# Mutating a minibinder against a 4'-phosphopantetheinyl transferase superfamily protein

The target is a Bacillaceae protein of the 4'-phosphopantetheinyl transferase superfamily, and the sequence used here may be just one domain of it.

Target sequence: MNRNIISLIDHQIFVDIKEFSIKDCNYLNEIELESWNNKKKHLRNGKDWLVGRVAAKFSIARCLNIKSEEINQIYIQNRSNGAPYYLNGRKEDLVFSISHCNSVGFACSSTSFNNIGCDIEKVRKRHPNFSNYYLGVAEEQIWIEKLENEDRDTILTIAWSCKEACFKCLTNSVEFSEAIKDIKMYPVVNHFFNFFYKNKKGLGYWNKYKGYIISIAVLF

The binder is a 93-residue miniprotein.

Starting binder: MTEEELYRRFRRSFRARLERARREARRRRRKADEDDPADPPGVQYLVFNLSGPGDLPPGSEVNIVVPVDRSDEQITRIAFRAWKTVRREAARE

This is the structural model for those sequences.
Amino acid sequence: MNRNIISLIDHQIFVDIKEFSIKDCNYLNEIELESWNNKKKHLRNGKDWLVGRVAAKFSIARCLNIKSEEINQIYIQNRSNGAPYYLNGRKEDLVFSISHCNSVGFACSSTSFNNIGCDIEKVRKRHPNFSNYYLGVAEEQIWIEKLENEDRDTILTIAWSCKEACFKCLTNSVEFSEAIKDIKMYPVVNHFFNFFYKNKKGLGYWNKYKGYIISIAVLF
Amino acid sequence: MTEEELYRRFRRSFRARLERARREARRRRRKADEDDPADPPGVQYLVFNLSGPGDLPPGSEVNIVVPVDRSDEQITRIAFRAWKTVRREAARE
């Protein structure tokens, strides 16, 4: 599944996953082609950037009903902190998030939330104490019980990806390492969860894609 | 076929799914009431997945979460809108 609509309450999130293809550079505008030419000198970094950019452009195009022939006219720029934003200024209601892992790009966008965050992670073996850095004991136990059919590395990767998505969604002024244990996540039904950070409450979603975990978090 | 006719067909097929989701939500609520408050007060949700044969073409999926306090008509309209959009996108491929 590389296209999805996730309906959170009566609001839609447009989700796109992109695997690397060199032909996708045809979706880039002039500014992005300059970035691509510089980044392709570092083969892995270039592929990651391209798949993330193209996934974002497709997600935004579906969200804003932009024709496929006009995808190269979608302009995205990075803020000083590295976070992407939509340059065209067309709709201040547009929120989107980009992630990439091993040349797989993942993006989500919406016009219906105050913010959105997303993450993609490869399931891999983790140090036995890895969860100590980002999960409280009770929080970890809830996720282990919820995901009793999954091995530990998978559970830890799901929880890690979900916390990354939440952090990106919260747009904190503090570092991830400072905020991550204060972000609390609680499963609700299926692959959905609530999350809380101080006085903020949001909703999240995760799923699997070909040995990867994808996650999304929103604030209303 | 008109959009209204398409909606009525969708609503008819979706009704059983909605009824099952509401029964499950009532079971969860009864268990929560039997336990001393195990969870903080919060909105109960209904969850739907539309995928596979009979719902959408392969490679397409809709995942929906809505509060239980929405009416059946509101929930069905939300699901119909998402289903129609993804179905239309899949048909273009």

The site on the target takes in its N-terminal stretch from M1 to F14, a patch around R62 and N65, and strand residues near the C-terminus, including V188, V189, F192 and Y205. All structures and binding changes here are computed, not measured. Each variant carries one mutation in the running best, which is initially the starting binder.

## E61→T

Binder E61 lies in the second strand. The model cannot confidently place the starting binder on the target, so this residue has no reliable contacts. What E61→T does, basically, is reduce predicted binding. The placement remains uncertain, leaving no structural explanation, and glutamate stays.

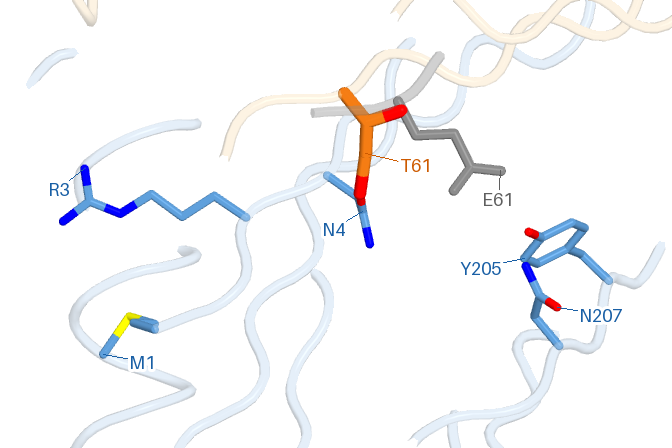
E61→T near target R3, N4 and Y205, with the old side chain gray, the new one orange and target residues blue. In every panel, a dashed line is a polar contact in that particular model; the discussion ignores those that don't recur across predictions.

## P41→A

Binder P41 sits in a loop and likewise has no dependable contacts. If I had to sum up the predicted effect of P41→A in a word, it'd be neutral. Replacing proline should loosen the loop, but the binder still finds no convincing position. The starting sequence remains the running best.

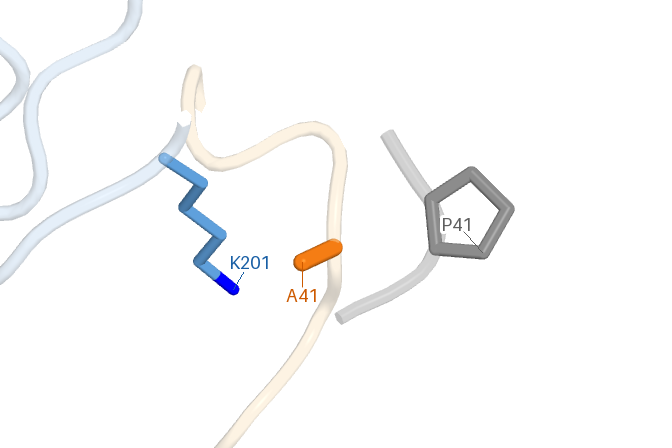
P41→A, shown with target K201.

## V65→L

Binder V65 is also in the second strand, with its partners unresolved. With V65→L on the binder, predicted affinity increases greatly relative to the running best.

The complex is now well defined. Binder L65 forms backbone hydrogen bonds with target S7 and I9, as paired β-strands do, and its side chain rests against target L8 and F192. Leucine reaches farther than valine and probably fits this hydrophobic patch better. This variant becomes the running best.

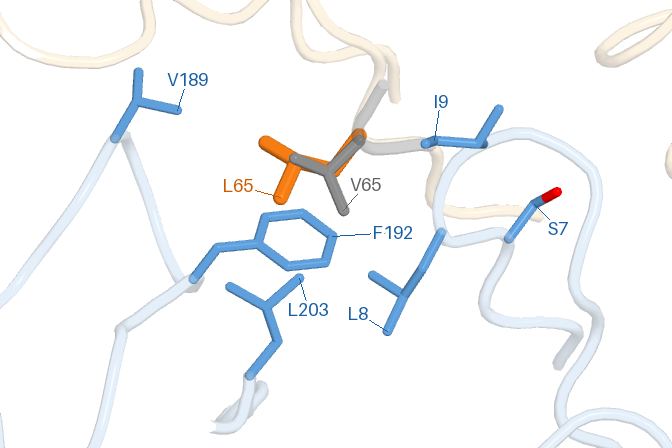
V65→L among target S7, L8, I9, V189, F192 and L203.

## V62→F

Binder V62, in the same strand, only grazes target N4 and I5. Following V62→F, predicted binding to the target is sharply reduced.

The phenylalanine merely brushes target I5, and the binder shifts. Binder N63 and T85 pick up contacts, but G59, S60 and E61 all lose their hydrogen bonds to target R3. The bulky ring seems to dislodge that end of the strand pairing, so valine is kept.

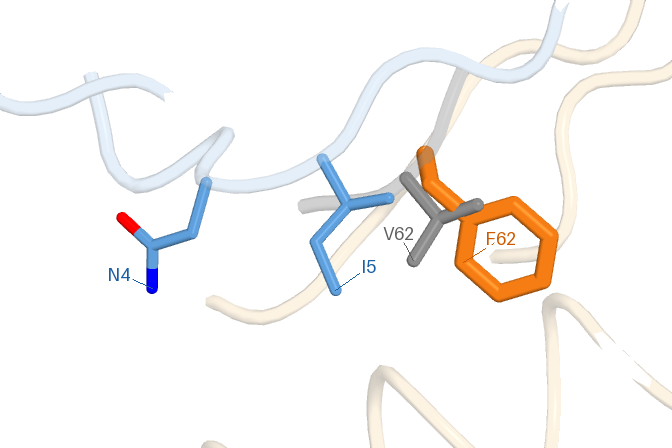
V62→F beside target N4 and I5.

## E61→Y

In the running best, binder E61 makes backbone hydrogen bonds with target R3 and I5 and leans on target N4. What E61→Y does, basically, is cut predicted binding substantially. Tyrosine keeps all these contacts, so they do not explain the drop. Losing a negative charge near target R3 might matter, as it might for threonine. Glutamate stays.

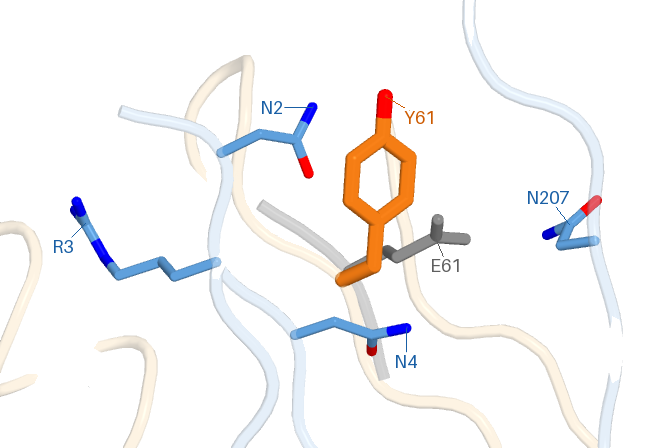
E61→Y with target N2, R3, N4 and N207.

## E89→D

Binder E89, in the second helix, lies against target R62 and forms a salt bridge with it. If I had to sum up the prediction for E89→D in a word, it'd be better.

Aspartate keeps both interactions with a shorter side chain. Nearby, binder T85 now touches target F14, and binder R88 hydrogen-bonds to target N65 and the backbone of target R62. The shorter bridge may let the helix sit more snugly. The running best now carries L65 and D89.

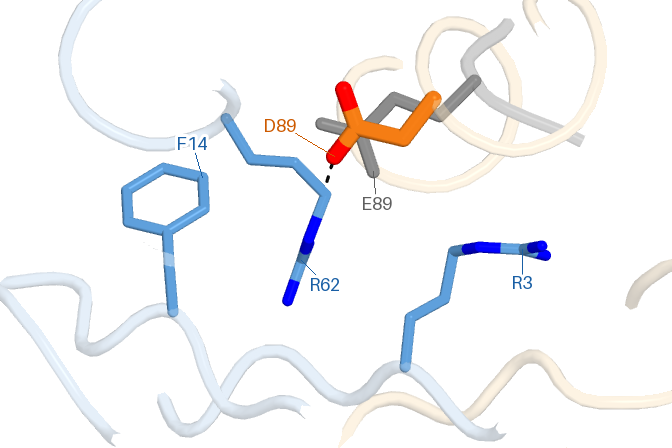
E89→D with target R3, F14 and R62.

## E61→I

Binder E61 still pairs with the backbone of target R3 and I5 and touches target N4. With E61→I on the binder, predicted affinity falls below that of the running best.

The backbone bonds survive, but target N4 loses both this contact and its hydrogen bond to binder N63. New contacts from binder P58 and R92 do not compensate. Threonine, tyrosine and isoleucine differ in shape but are all uncharged, which suggests that glutamate's charge is useful here. It is retained.

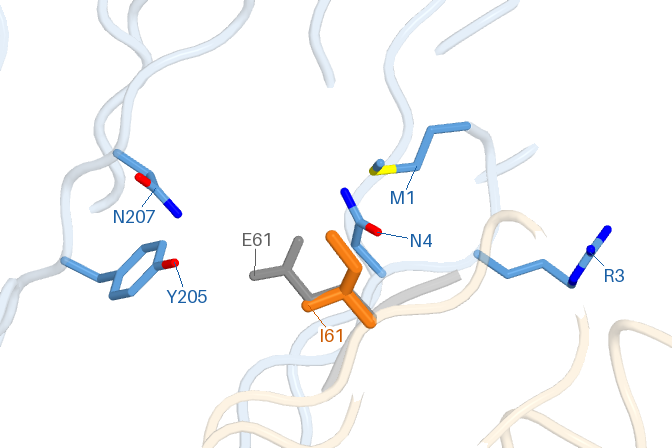
E61→I with target M1, R3, N4, Y205 and N207.

## L65→F

Binder L65 pairs with the backbone of target S7 and I9 and nestles against target L8 and F192. Following L65→F, modelled binding is greatly reduced.

The ring keeps those contacts and also reaches target V188, V189 and L203. However, binder I78, V86 and R88 lose contacts with target I9, R3 and R62, respectively. An oversized side chain may fill the patch at the cost of displacing the second helix. Leucine stays.

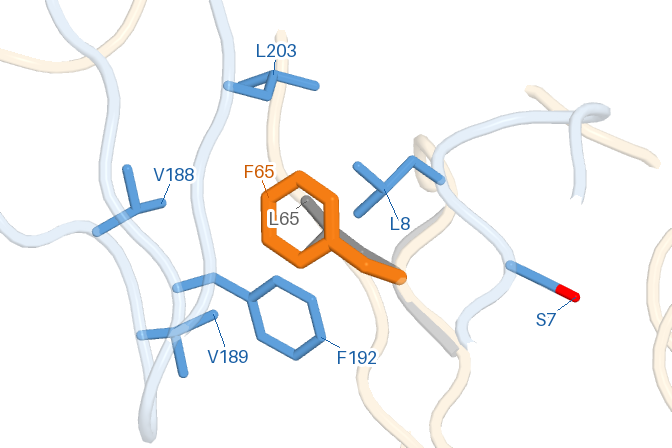
L65→F among target S7, L8, V188, V189, F192 and L203.

## V86→W

Binder V86, in the second helix, rests on target R3 and I5. What V86→W does, basically, is weaken predicted binding.

Despite its size, tryptophan hardly reaches target I5 and no longer touches R3. Binder T85 and R92 gain hydrogen bonds, while S60 loses its bond to target R3 and R88 its bond to target N65. The space probably suits a compact side chain, and valine remains.

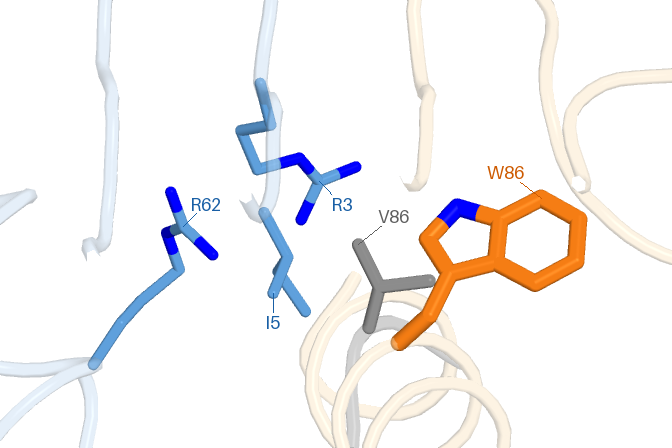
V86→W with target R3, I5 and R62.

## R88→Q

From the same helix, binder R88 hydrogen-bonds to the backbone of target R62 and both bonds to and lies along target N65. If I had to sum up the computed result of R88→Q in a word, it'd be worse.

Glutamine makes no lasting contact with the target, and binder T85 leaves target F14, although binder E61 gains a hydrogen bond to target N4. Glutamine can donate hydrogen bonds but probably lacks the reach needed here. Arginine is kept.

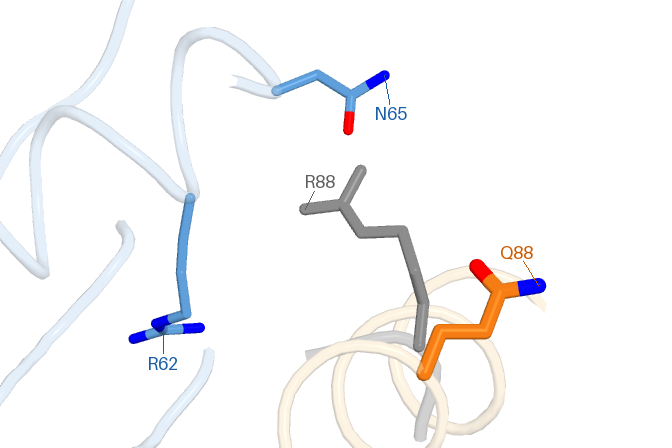
R88→Q near target R62 and N65.

## I64→T

Binder I64, in the second strand, sits against target S7. With I64→T on the binder, expected affinity decreases relative to the running best.

Threonine still touches that serine, but binder N63 loses its hydrogen bond to target N4, and binder V86 parts from target R3. Isoleucine's larger nonpolar side chain may help hold these neighbors in place, so it stays.

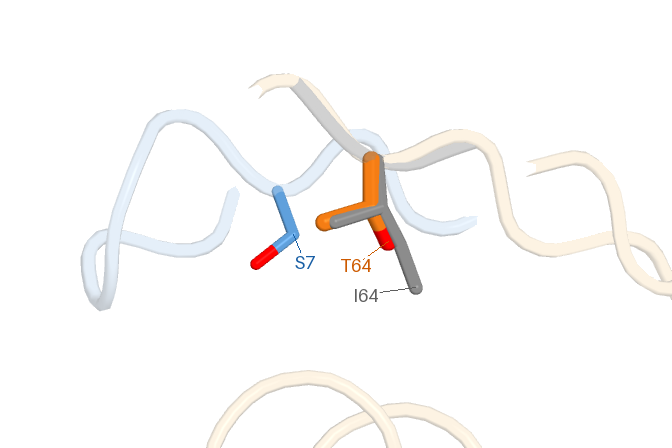
I64→T beside target S7.

## L65→V

This mutation restores the original valine while keeping D89. The binder's leucine touches target L8 and F192, with backbone bonds to target S7 and I9. Following L65→V, predicted binding drops steeply.

Valine has the same partners, and binder N63 even adds a contact with target I6, so the contacts alone do not account for the loss. Taken with phenylalanine, the result suggests a size optimum that valine undershoots and phenylalanine overshoots. Leucine is retained.

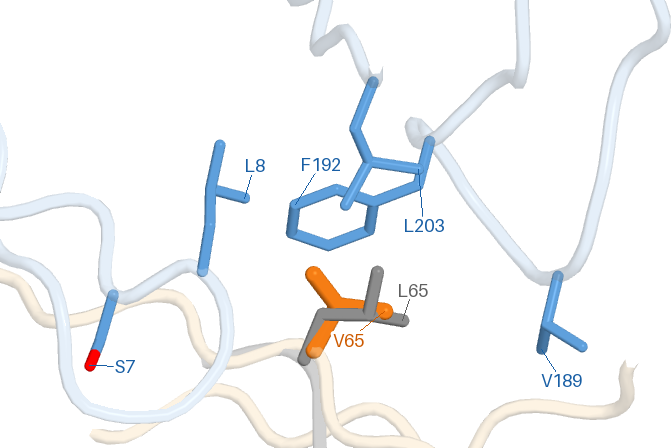
L65→V among target S7, L8, V189, F192 and L203.

## P67→F

Binder P67, farther along the second strand, lies on target I9. What P67→F does, basically, is lower predicted binding.

Phenylalanine also touches target I9, and binder P41, N63 and L65 gain contacts. Yet binder I78 loses target I9 and binder V86 loses target R3, as with L65→F. A large ring here may likewise nudge the helix away. Proline stays.

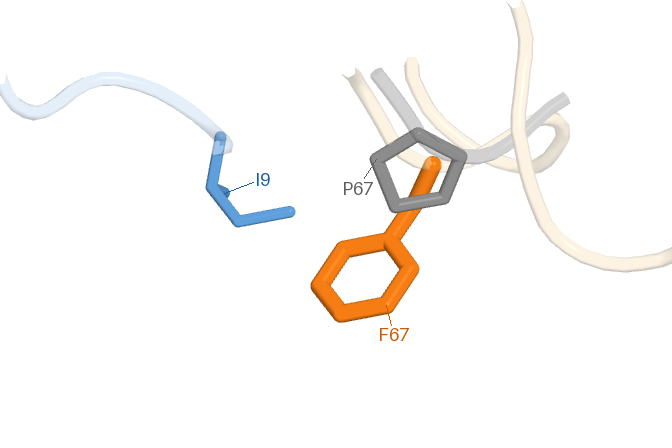
P67→F beside target I9.

## R88→E

Binder R88 holds target N65 and the backbone of target R62 through hydrogen bonds. If I had to sum up R88→E in a word, going by the prediction, it'd be worse.

Like glutamine, glutamate finds no stable partner on the target. Binder T85 again leaves target F14, and binder R92 loses its hydrogen bond to target N65. Since neutral and acidic replacements both fall short, arginine's length and hydrogen-bond donors probably matter, and it remains.

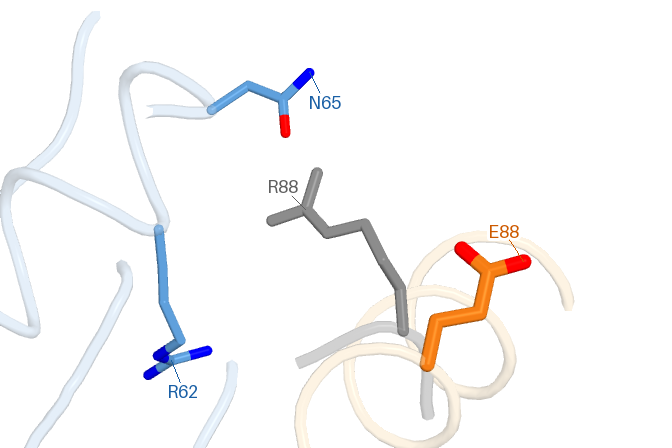
R88→E near target R62 and N65.

## N63→Y

Binder N63 pairs with the backbone of target I5 and S7, hydrogen-bonds to target N4 and Y205, and rests against the latter. With N63→Y on the binder, predicted affinity ends up far below that of the running best.

Tyrosine preserves the backbone pairing and still touches target Y205, but the bonds to N4 and Y205 disappear. Binder E61 and V86 also lose contacts, while P58 gains one. The small amide apparently fits a polar niche that the ring cannot, so asparagine is kept.

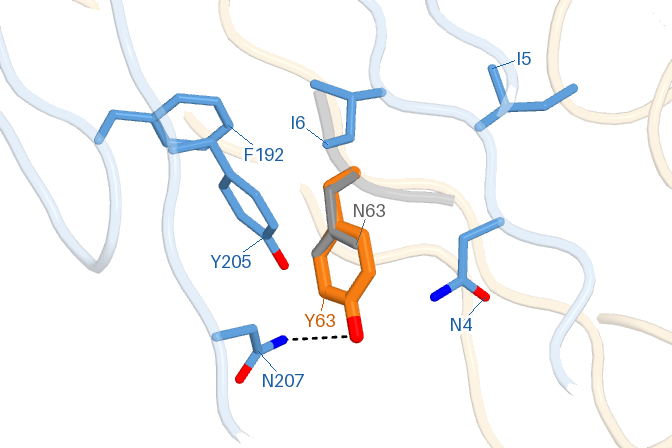
N63→Y with target N4, I5, I6, F192, Y205 and N207.

## N63→H

Here histidine replaces the same binder asparagine, which links target N4 and Y205 while pairing with target I5 and S7. Following N63→H, predicted binding is severely reduced.

The model can no longer place the binder reliably, so new contacts cannot be read. Histidine can form hydrogen bonds, but this result and the tyrosine one suggest that asparagine's particular size and geometry matter. The running best is unchanged.

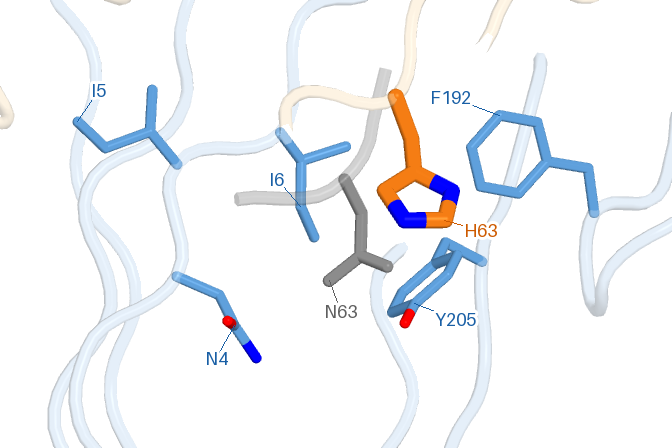
N63→H with target N4, I5, I6, F192 and Y205.

## The best design

The best design overall carries V65→L and E89→D. It is predicted to bind far better than the starting sequence, with a confidently modelled interface.

Final binder: MTEEELYRRFRRSFRARLERARREARRRRRKADEDDPADPPGVQYLVFNLSGPGDLPPGSEVNILVPVDRSDEQITRIAFRAWKTVRRDAARE

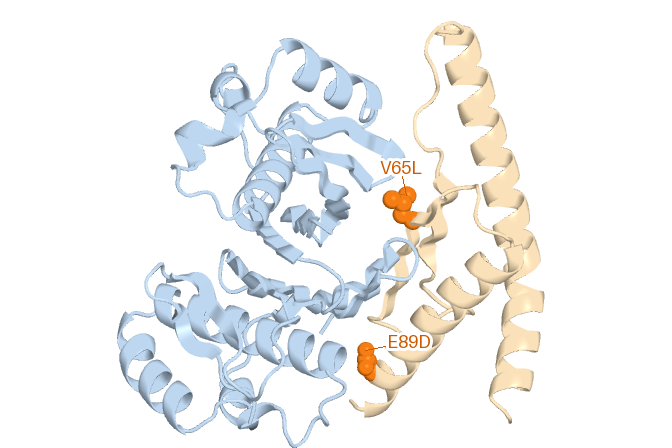
The final complex, with the target pale blue, the binder pale orange and the mutated side chains as orange spheres.

## What this target wants from a binder

The predictions favor a binder strand that pairs with the target's backbone from R3 to I9. Along it, they favor glutamate at binder position 61, asparagine at 63 to link target N4 and Y205, and leucine at 65 against target L8 and F192. Valine at 62, isoleucine at 64 and proline at 67 each outperform the replacement tried. Binder R28, Y45 and V47 also cover the target's V188 to F192 region, though their importance is untested.

On the binder's second helix, the predictions favor a compact valine at 86, arginine at 88 to reach target N65 and the R62 backbone, and aspartate at 89 for the salt bridge to target R62.

They argue against aromatic rings at binder positions 61, 62, 63, 65, 67 and 86, shrinking leucine 65 to valine, and removing the charge at 61 or the arginine at 88. In these models, a close fit that leaves both strand and helix seated appears to matter more than added contacts.